# Mutating a nanobody against the WRN-1 HRDC domain

The nanobody covers a mostly helical surface on the HRDC domain of WRN-1, an ATP-dependent helicase from Caenorhabditis elegans. This surface mixes nonpolar side chains with polar and charged ones. All structures here are predictions, and every binding outcome is inferred from them rather than measured.

Target sequence: PEKIDQLRSRLDDIRVGIANMHEVAPFQIVSNTVLDCFANLRPTSASNLEMIDGMSAQQKSRYGKRFVDCVVQFSKETGIA

Starting nanobody: EVKLVESGGGLVQPGGSLRLSCAASGFTSPPIVTGWYRQTPGKQRDLVADILFNGSTDYGDSVKGRFTISRDNTKNTVYLQMNSLKPEDTAVYYCARVTKDRGEYYLYWGQGTQVTVSS

Here is the predicted structure of the unmutated complex.
Amino acid sequence: PEKIDQLRSRLDDIRVGIANMHEVAPFQIVSNTVLDCFANLRPTSASNLEMIDGMSAQQKSRYGKRFVDCVVQFSKETGIA
Amino acid sequence: EVKLVESGGGLVQPGGSLRLSCAASGFTSPPIVTGWYRQTPGKQRDLVADILFNGSTDYGDSVKGRFTISRDNTKNTVYLQMNSLKPEDTAVYYCARVTKDRGEYYLYWGQGTQVTVSS
Repeated sequence: PEKIDQLRSRLDDIRVGIANMHEVAPFQIVSNTVLDCFANLRPTSASNLEMIDGMSAQQKSRYGKRFVDCVVQFSKETGIA
Repeated sequence: EVKLVESGGGLVQPGGSLRLSCAASGFTSPPIVTGWYRQTPGKQRDLVADILFNGSTDYGDSVKGRFTISRDNTKNTVYLQMNSLKPEDTAVYYCARVTKDRGEYYLYWGQGTQVTVSS
């Protein structure tokens, strides 16, 4: 539970970082619900993105890898499956 | 006082290479993302490349395969290796960094370094 909260915070940091670099609002990257799904489902490959509700094909293409990479790295660091 | 200083720009012939550096000083928090933008006179800034805290990279379409972003955390420096340079790569290249401090996000810019690709 504490590790899931840590992952959710990192995912949000990534969303905000990308949003600032692209000069858009954070929700234009992905919604809060999408980040909650990433934290709970923890997809580890691009093919698993099909299971995330609320991402358009364009959002998956533009941003999906960045969030998947976060999940993969976090899992290696913490041992969470 | 936080500061981003770009270096490595210059004049190069088409097909040549340059390596830009962005040295960060004065920051108390690690970056969430550091990236490179470029701007030609009268145009908006274009994202060239960025690198997230976890090492994930992204590139603008026009530079994919030719440019590589990397970092050295021991020197607090981010690099842009530019290969196969073209005249259309001519621009002022700016380093930008997003940090998080006490729950707030901050965007910082360097002063820029000129890259000129011409015969």

Residues are numbered sequentially along each chain, without an antibody numbering scheme.

At the start, the binder's Val33, Tyr37, Ala96 and Val98 gather around target Met21, while its Ile32, Lys100 and Tyr105 meet target Asp13. In CDR2, Leu52 and Phe53 cover target Ile14, and Asp50, Leu52 and Ser56 engage target Arg66. Each mutant is compared with the template, the best design so far.

## F53Y

F53Y, in CDR2, leaves computed binding about the same, so Phe53 stays. Phenylalanine lies against target Arg10 and Ile14, whereas tyrosine keeps only Ile14, and binder Val98 also loses its contact with target Met21. An aromatic ring over Ile14 may be enough here, with the added hydroxyl bringing no evident benefit.

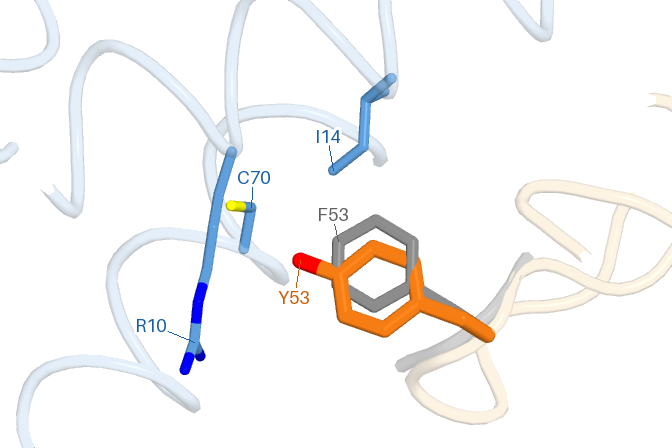
F53Y beside target Arg10, Ile14 and Cys70, with the old side chain in gray, the new one in orange and target residues in blue. In every panel, a dashed line is a polar contact in that particular model; the text follows the consensus of the predictions, so the two can differ.

## D58Y

The CDR2 mutation D58Y is predicted to be tolerated, without a gain, and is not kept. Asp58 only grazes target Arg66, while the larger tyrosine rests against it, and binder Val98 picks up target Gly17. The extra packing may simply offset the removal of a negative charge near the arginine.

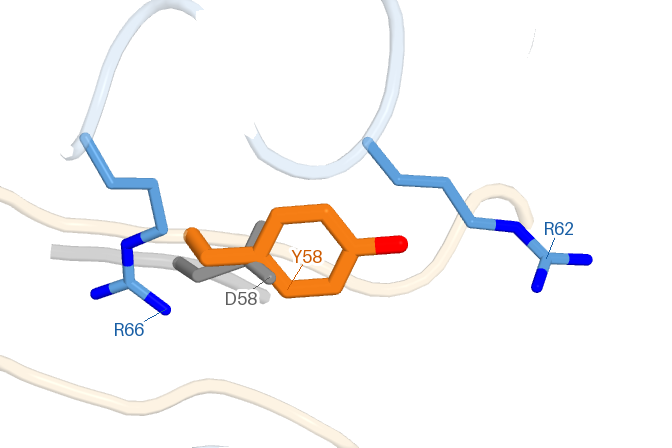
D58Y with target Arg62 and Arg66.

## V33I

With V33I, in CDR1, computed binding goes up, and this mutant becomes the template. Valine contacts target Gly17 and Met21; isoleucine keeps both and also reaches Ile18. Because glycine has no side chain, it leaves a hollow on a helix surface, and isoleucine's additional carbon probably fills the nonpolar space around it more completely.

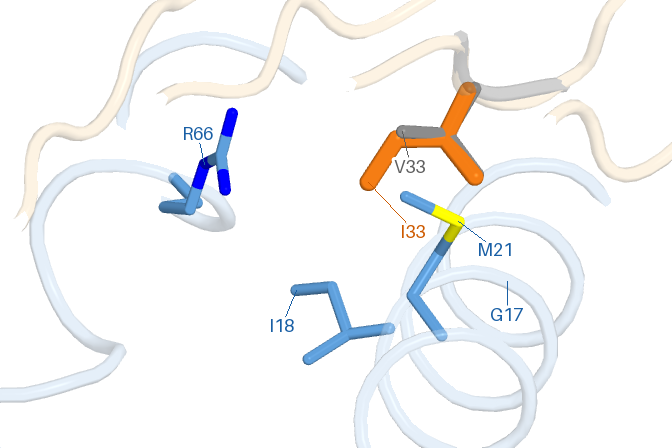
V33I among target Gly17, Ile18, Met21 and Arg66.

## S56E

Computed binding probably goes down with S56E, in CDR2, so serine is retained. Ser56 hydrogen-bonds to target Arg66 and Asp69, with a backbone bond to Arg66 as well. Glutamate preserves the backbone bond and forms salt bridges with target Lys65 and Arg66, but it also brings its negative charge close to Asp69. That repulsion may outweigh the bridges, and binder Val98 loses target Met21 too.

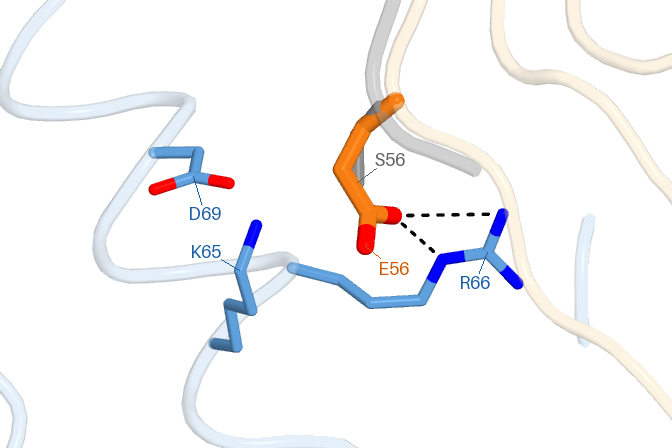
S56E next to target Lys65, Arg66 and Asp69.

## I32K

I32K, in CDR1, makes little difference to computed binding, and the template is unchanged. Lysine lies against target Asp13, as isoleucine does, and adds a salt bridge to it. Binder Phe53 replaces Tyr105 in packing against that aspartate, and binder Asn54 gains a hydrogen bond to target Gln73. Since Asp13 already pairs with binder Lys100, another positive partner may have little to add.

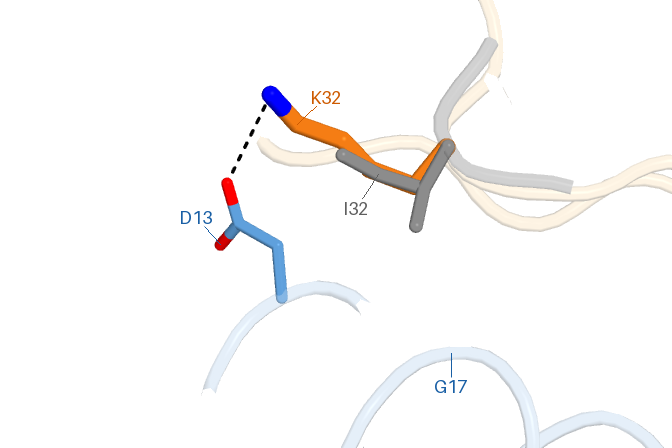
I32K with target Asp13 and Gly17.

## N54D

N54D, in CDR2, is predicted to be damaging and is dropped. Asn54 lightly brushes target Ile14, Arg66, Asp69, Cys70 and Gln73, while aspartate brushes only Cys70. Elsewhere, binder Ile33 leaves target Ile18, and the hydrogen bonds from binder Tyr37 to the target Met21 backbone and from the binder Ser56 side chain to target Arg66 disappear. A new negative charge near Asp69 plausibly shifts the whole nanobody.

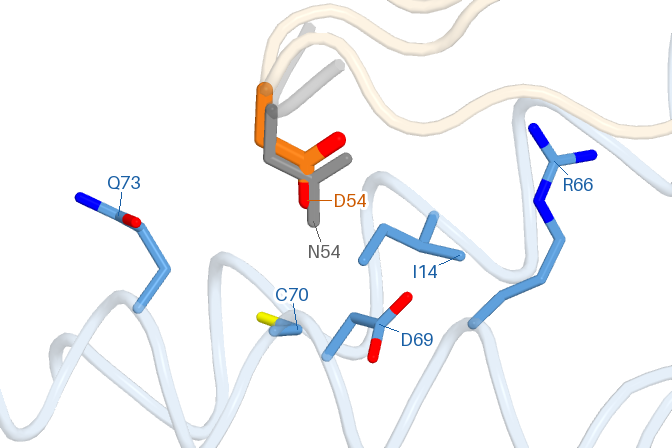
N54D facing target Ile14, Arg66, Asp69, Cys70 and Gln73.

## I32L

Computed binding goes down with I32L, and isoleucine stays. Both isomers sit against target Asp13, so the local contacts do not explain the difference. Farther away, binder Tyr37 gains target His22 while binder Leu52 loses target Ile14, which suggests that moving the side-chain branch disturbs the fit of CDR2.

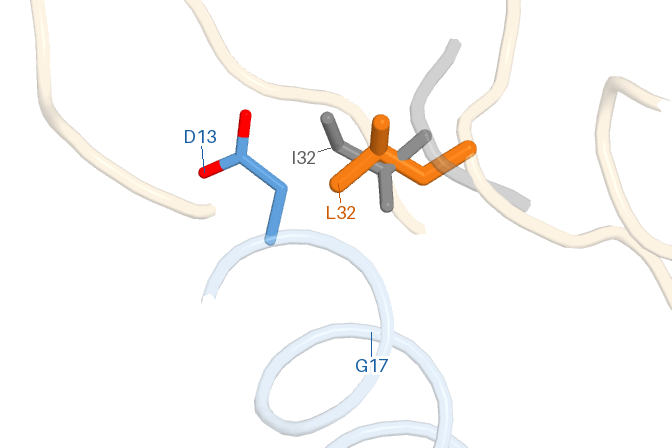
I32L near target Asp13 and Gly17.

## K100N

The CDR3 mutation K100N is predicted to be slightly damaging, so Lys100 remains. Lysine lies along target Asp13 and forms a salt bridge with it, whereas the shorter, neutral asparagine offers only a hydrogen bond. That bond may soften the loss of the charge pair. Other contacts also lapse, including binder Ile33 with target Ile18 and binder Val98 with target Asn20.

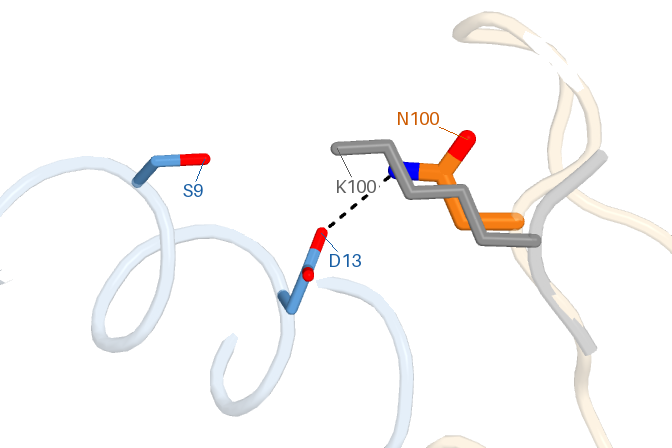
K100N with target Ser9 and Asp13.

## S56Y

With S56Y, computed binding goes down sharply, and the mutant is discarded. Tyrosine keeps the backbone bond to target Arg66 but trades serine's side-chain hydrogen bonds to Arg66 and Asp69 for packing against Asp69. Although binder Asn54 gains a bond to target Gln73, the binder's Ile33, Val98 and Tyr105 all lose packing contacts. Changes this widespread suggest that the ring is too bulky to fit without displacing the other loops.

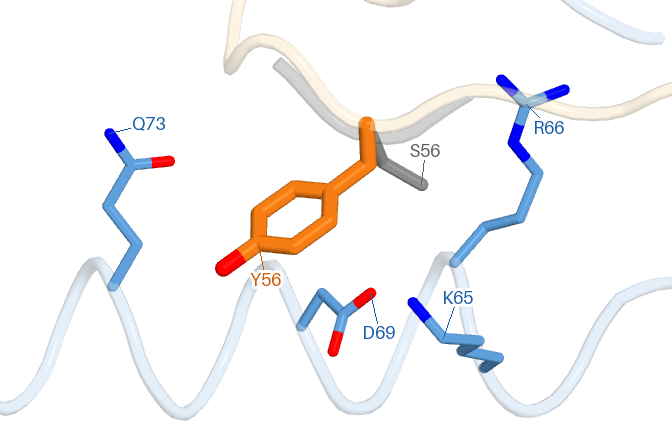
S56Y alongside target Lys65, Arg66, Asp69 and Gln73.

## I32Y

I32Y is predicted to be severely damaging and is not carried forward. Where isoleucine contacts just target Asp13, tyrosine spreads over Asp13, Ile14 and Gly17 and hydrogen-bonds to the helix backbone. Binder Tyr105 shifts toward target Gly17 and Asn20, exchanging its hold on the Asp13 side chain for a backbone bond, and binder Leu52 loses target Arg66. The new ring seems to win its contacts by displacing neighbors from better ones.

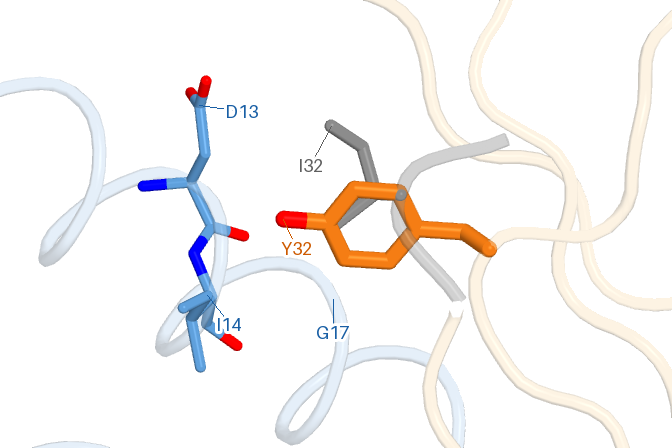
I32Y against target Asp13, Ile14 and Gly17.

## T57P

Computed binding goes up slightly with T57P, in CDR2, which joins V33I in the template. Threonine and proline both make only glancing contact with target Arg66. Binder Leu47 gains target Met21, while binder Ser56 loses its side-chain bond to Arg66 and binder Val98 draws back from target Asn20 and Met21. These contacts do not explain the gain; proline may help by restricting the backbone to a suitable shape.

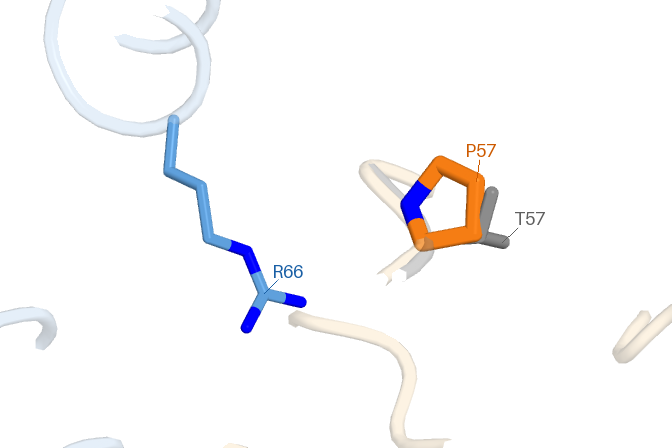
T57P beside target Arg66.

## L52F

L52F, in CDR2, sends computed binding far down, so leucine is kept. Phenylalanine retains leucine's contacts with target Ile14 and Arg66 and extends to Gly17 and Ile18. Meanwhile binder Ile33 loses Ile18, and binder Leu47 loses target Met21 and His22. The ring probably crowds an already filled space, at a cost that a new salt bridge between binder Asp58 and target Arg66 does not repay.

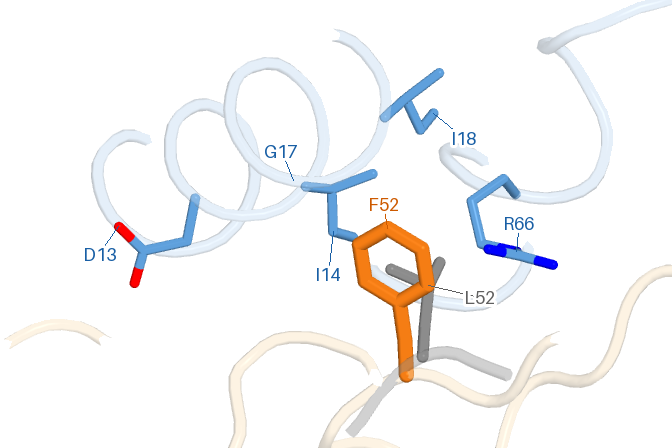
L52F with target Asp13, Ile14, Gly17, Ile18 and Arg66.

## G35M

The CDR1 mutation G35M is predicted to be damaging, and the template keeps glycine. Gly35 scarcely meets target Met21, while methionine presses against it. However, binder Ile33 and Leu47 lose target Ile18 and His22, respectively, and binder Ser56 loses its bond to target Asp69. The space above the glycine may be room that Met21 needs.

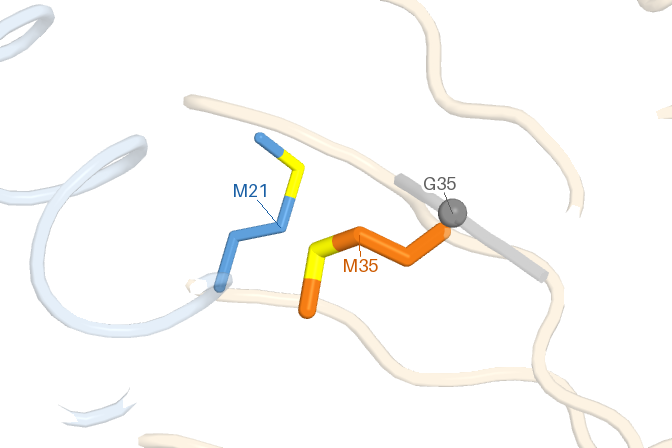
G35M next to target Met21.

## G35V

With G35V, computed binding also goes down, and Gly35 stays. Valine makes the firm contact with target Met21 that glycine lacks, but binder Tyr37 loses its hydrogen bond to the Met21 backbone and binder Ile33 leaves target Ile18. New contacts from binder Ser56, Asp58 and Val98 do not compensate. A short branched side chain thus appears to obstruct this space, as a long flexible one does.

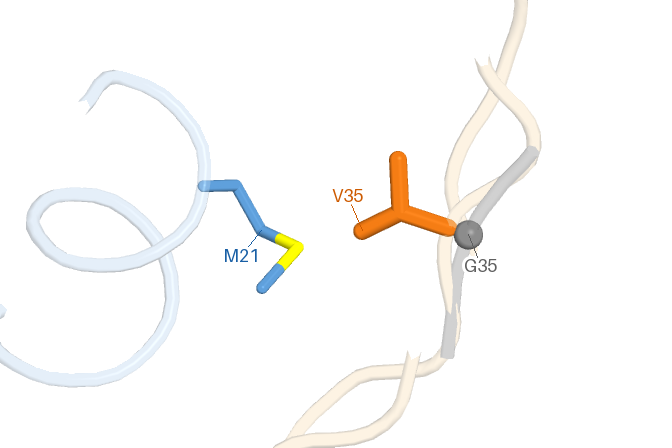
G35V next to target Met21.

## I32N

I32N is predicted to be tolerated, with no advantage, so Ile32 remains. Asparagine replaces packing against target Asp13 with a hydrogen bond to its backbone. Among other shifts, binder Asp58 gains a salt bridge to target Arg66, binder Arg45 loses one to target Glu23, and binder Ile33 leaves target Ile18. These exchanges appear to balance, and position 32 evidently need not be hydrophobic.

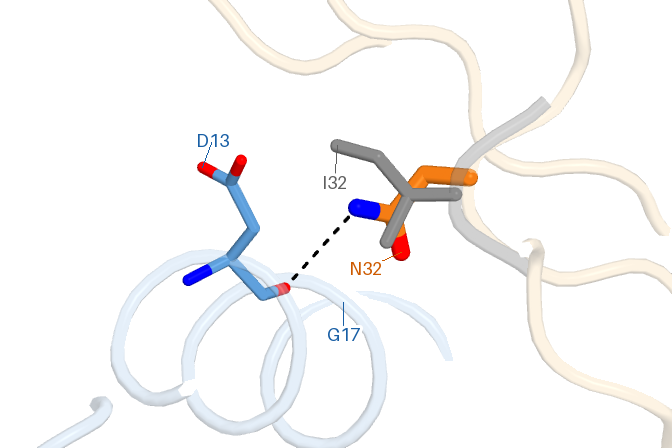
I32N beside target Asp13 and Gly17.

## L52I

Computed binding goes down with L52I, which is set aside. Isoleucine contacts target Ile14 and Arg66, just as leucine does. Binder Ser56 gains contacts with target Lys65 and Asp69, but in the binder framework Arg45 loses target Glu23 and Leu47 loses target Met21 and His22. Branching closer to the backbone may tilt the nanobody and lift its framework edge.

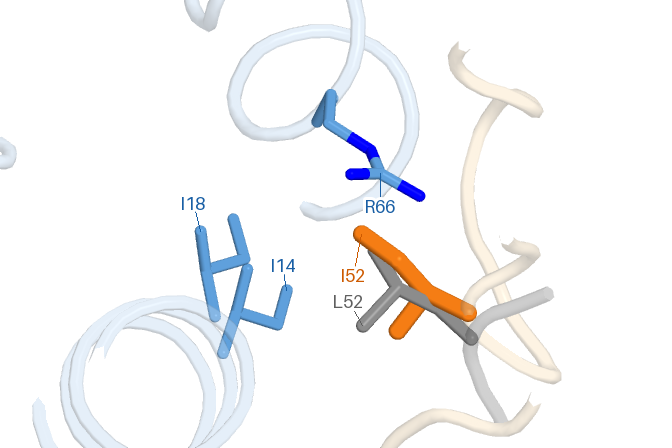
L52I among target Ile14, Ile18 and Arg66.

## V98N

V98N, in CDR3, leaves computed binding roughly level and is not adopted. In this template, valine only skims target Gly17, Asn20 and Met21. Asparagine settles against Asn20 and hydrogen-bonds to it, while binder Ala96 and Tyr105 lose packing with target Met21 and Asp13, respectively. The new bond may do no more than cover these losses and the cost of stripping water from the amides.

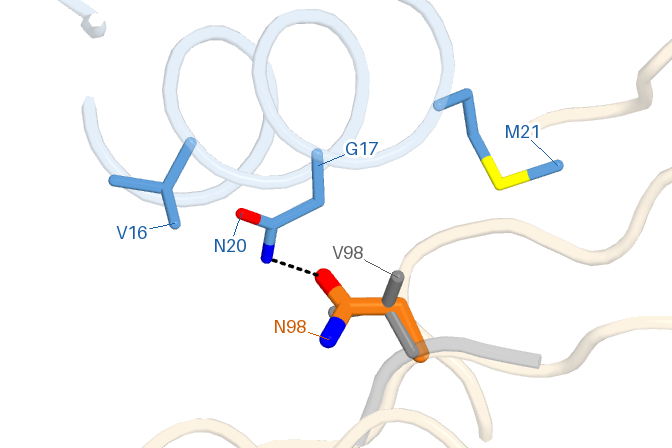
V98N with target Val16, Gly17, Asn20 and Met21.

## I33Q

I33Q is predicted to be highly damaging, and Ile33 is retained. Isoleucine covers target Gly17, Ile18 and Met21, but the glutamine mutant cannot be placed reliably on the target, so its contacts are unknown. A polar amide is probably a poor match for a nonpolar patch that accepts valine and favors isoleucine.

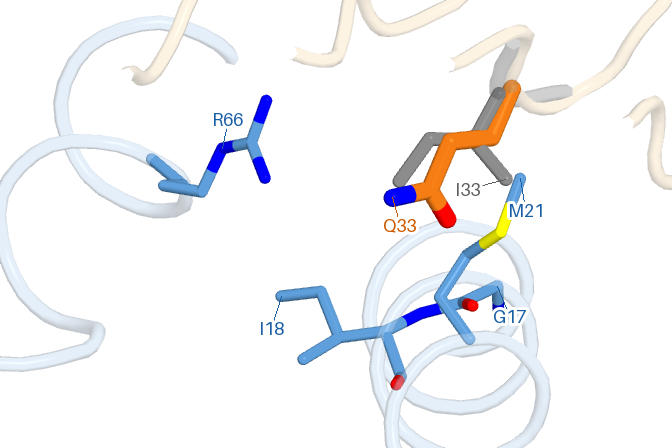
I33Q with target Gly17, Ile18, Met21 and Arg66.

## L107K

The CDR3 mutation L107K is predicted to be advantageous and enters the template. Leucine has no consistent contact with the target. Lysine reaches target Asn20, lying against it and hydrogen-bonding to both its side chain and its backbone, and binder Val98 regains Asn20 as well. A long side chain tipped with a hydrogen-bond donor seems to suit this spot, even though binder Ser56 loses its bond to target Asp69 and binder Ala96 loses target Met21.

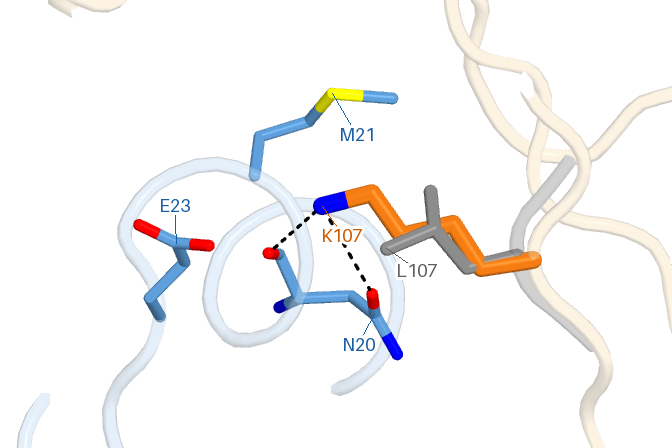
L107K near target Asn20, Met21 and Glu23.

## V33I, T57P and L107K together

The best design overall carries V33I, T57P and L107K. Its computed binding is far above that of the starting nanobody, and its interface is predicted with confidence.

Final nanobody: EVKLVESGGGLVQPGGSLRLSCAASGFTSPPIITGWYRQTPGKQRDLVADILFNGSPDYGDSVKGRFTISRDNTKNTVYLQMNSLKPEDTAVYYCARVTKDRGEYYKYWGQGTQVTVSS

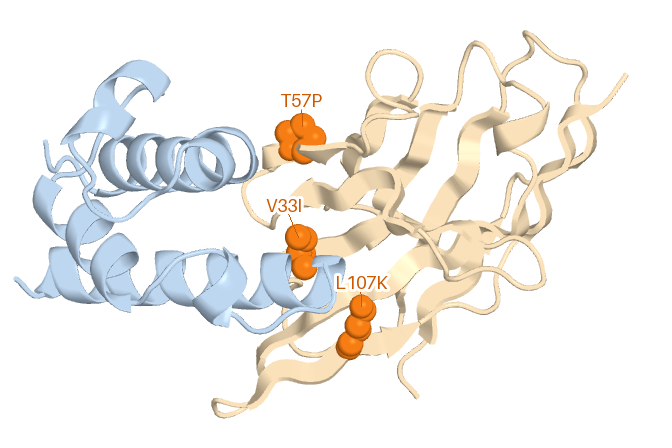
The final complex, with the target in pale blue, the binder in pale orange and the side chains changed by V33I, T57P and L107K as orange spheres.

## What this target wants from a binder

The predictions favor a closely fitted nonpolar center. Isoleucine at binder position 33 covers target Gly17, Ile18 and Met21, while glycine at 35 appears to leave room for Met21 beside binder Tyr37 and Leu47. Over target Ile14, they favor leucine at 52 and accept either phenylalanine or tyrosine at 53.

Around this center, they favor lysine at binder position 107 for target Asn20 and, more mildly, lysine at 100 for target Asp13, which binder Tyr105 also holds. Near target Arg66 and Asp69, the preferred CDR2 has neutral Asn54, small Ser56 and, by a slight margin, Pro57, with Asp50 supplying a salt bridge to the arginine. Binder position 32 accepts isoleucine, lysine or asparagine, though not leucine.

The predictions disfavor aromatic bulk at binder positions 32, 52 and 56, isoleucine at 52, glutamine at 33, a larger residue at 35, and negative charge at 54 and probably 56. Several of these add local contacts while breaking others, so a mutation is best judged across the whole interface.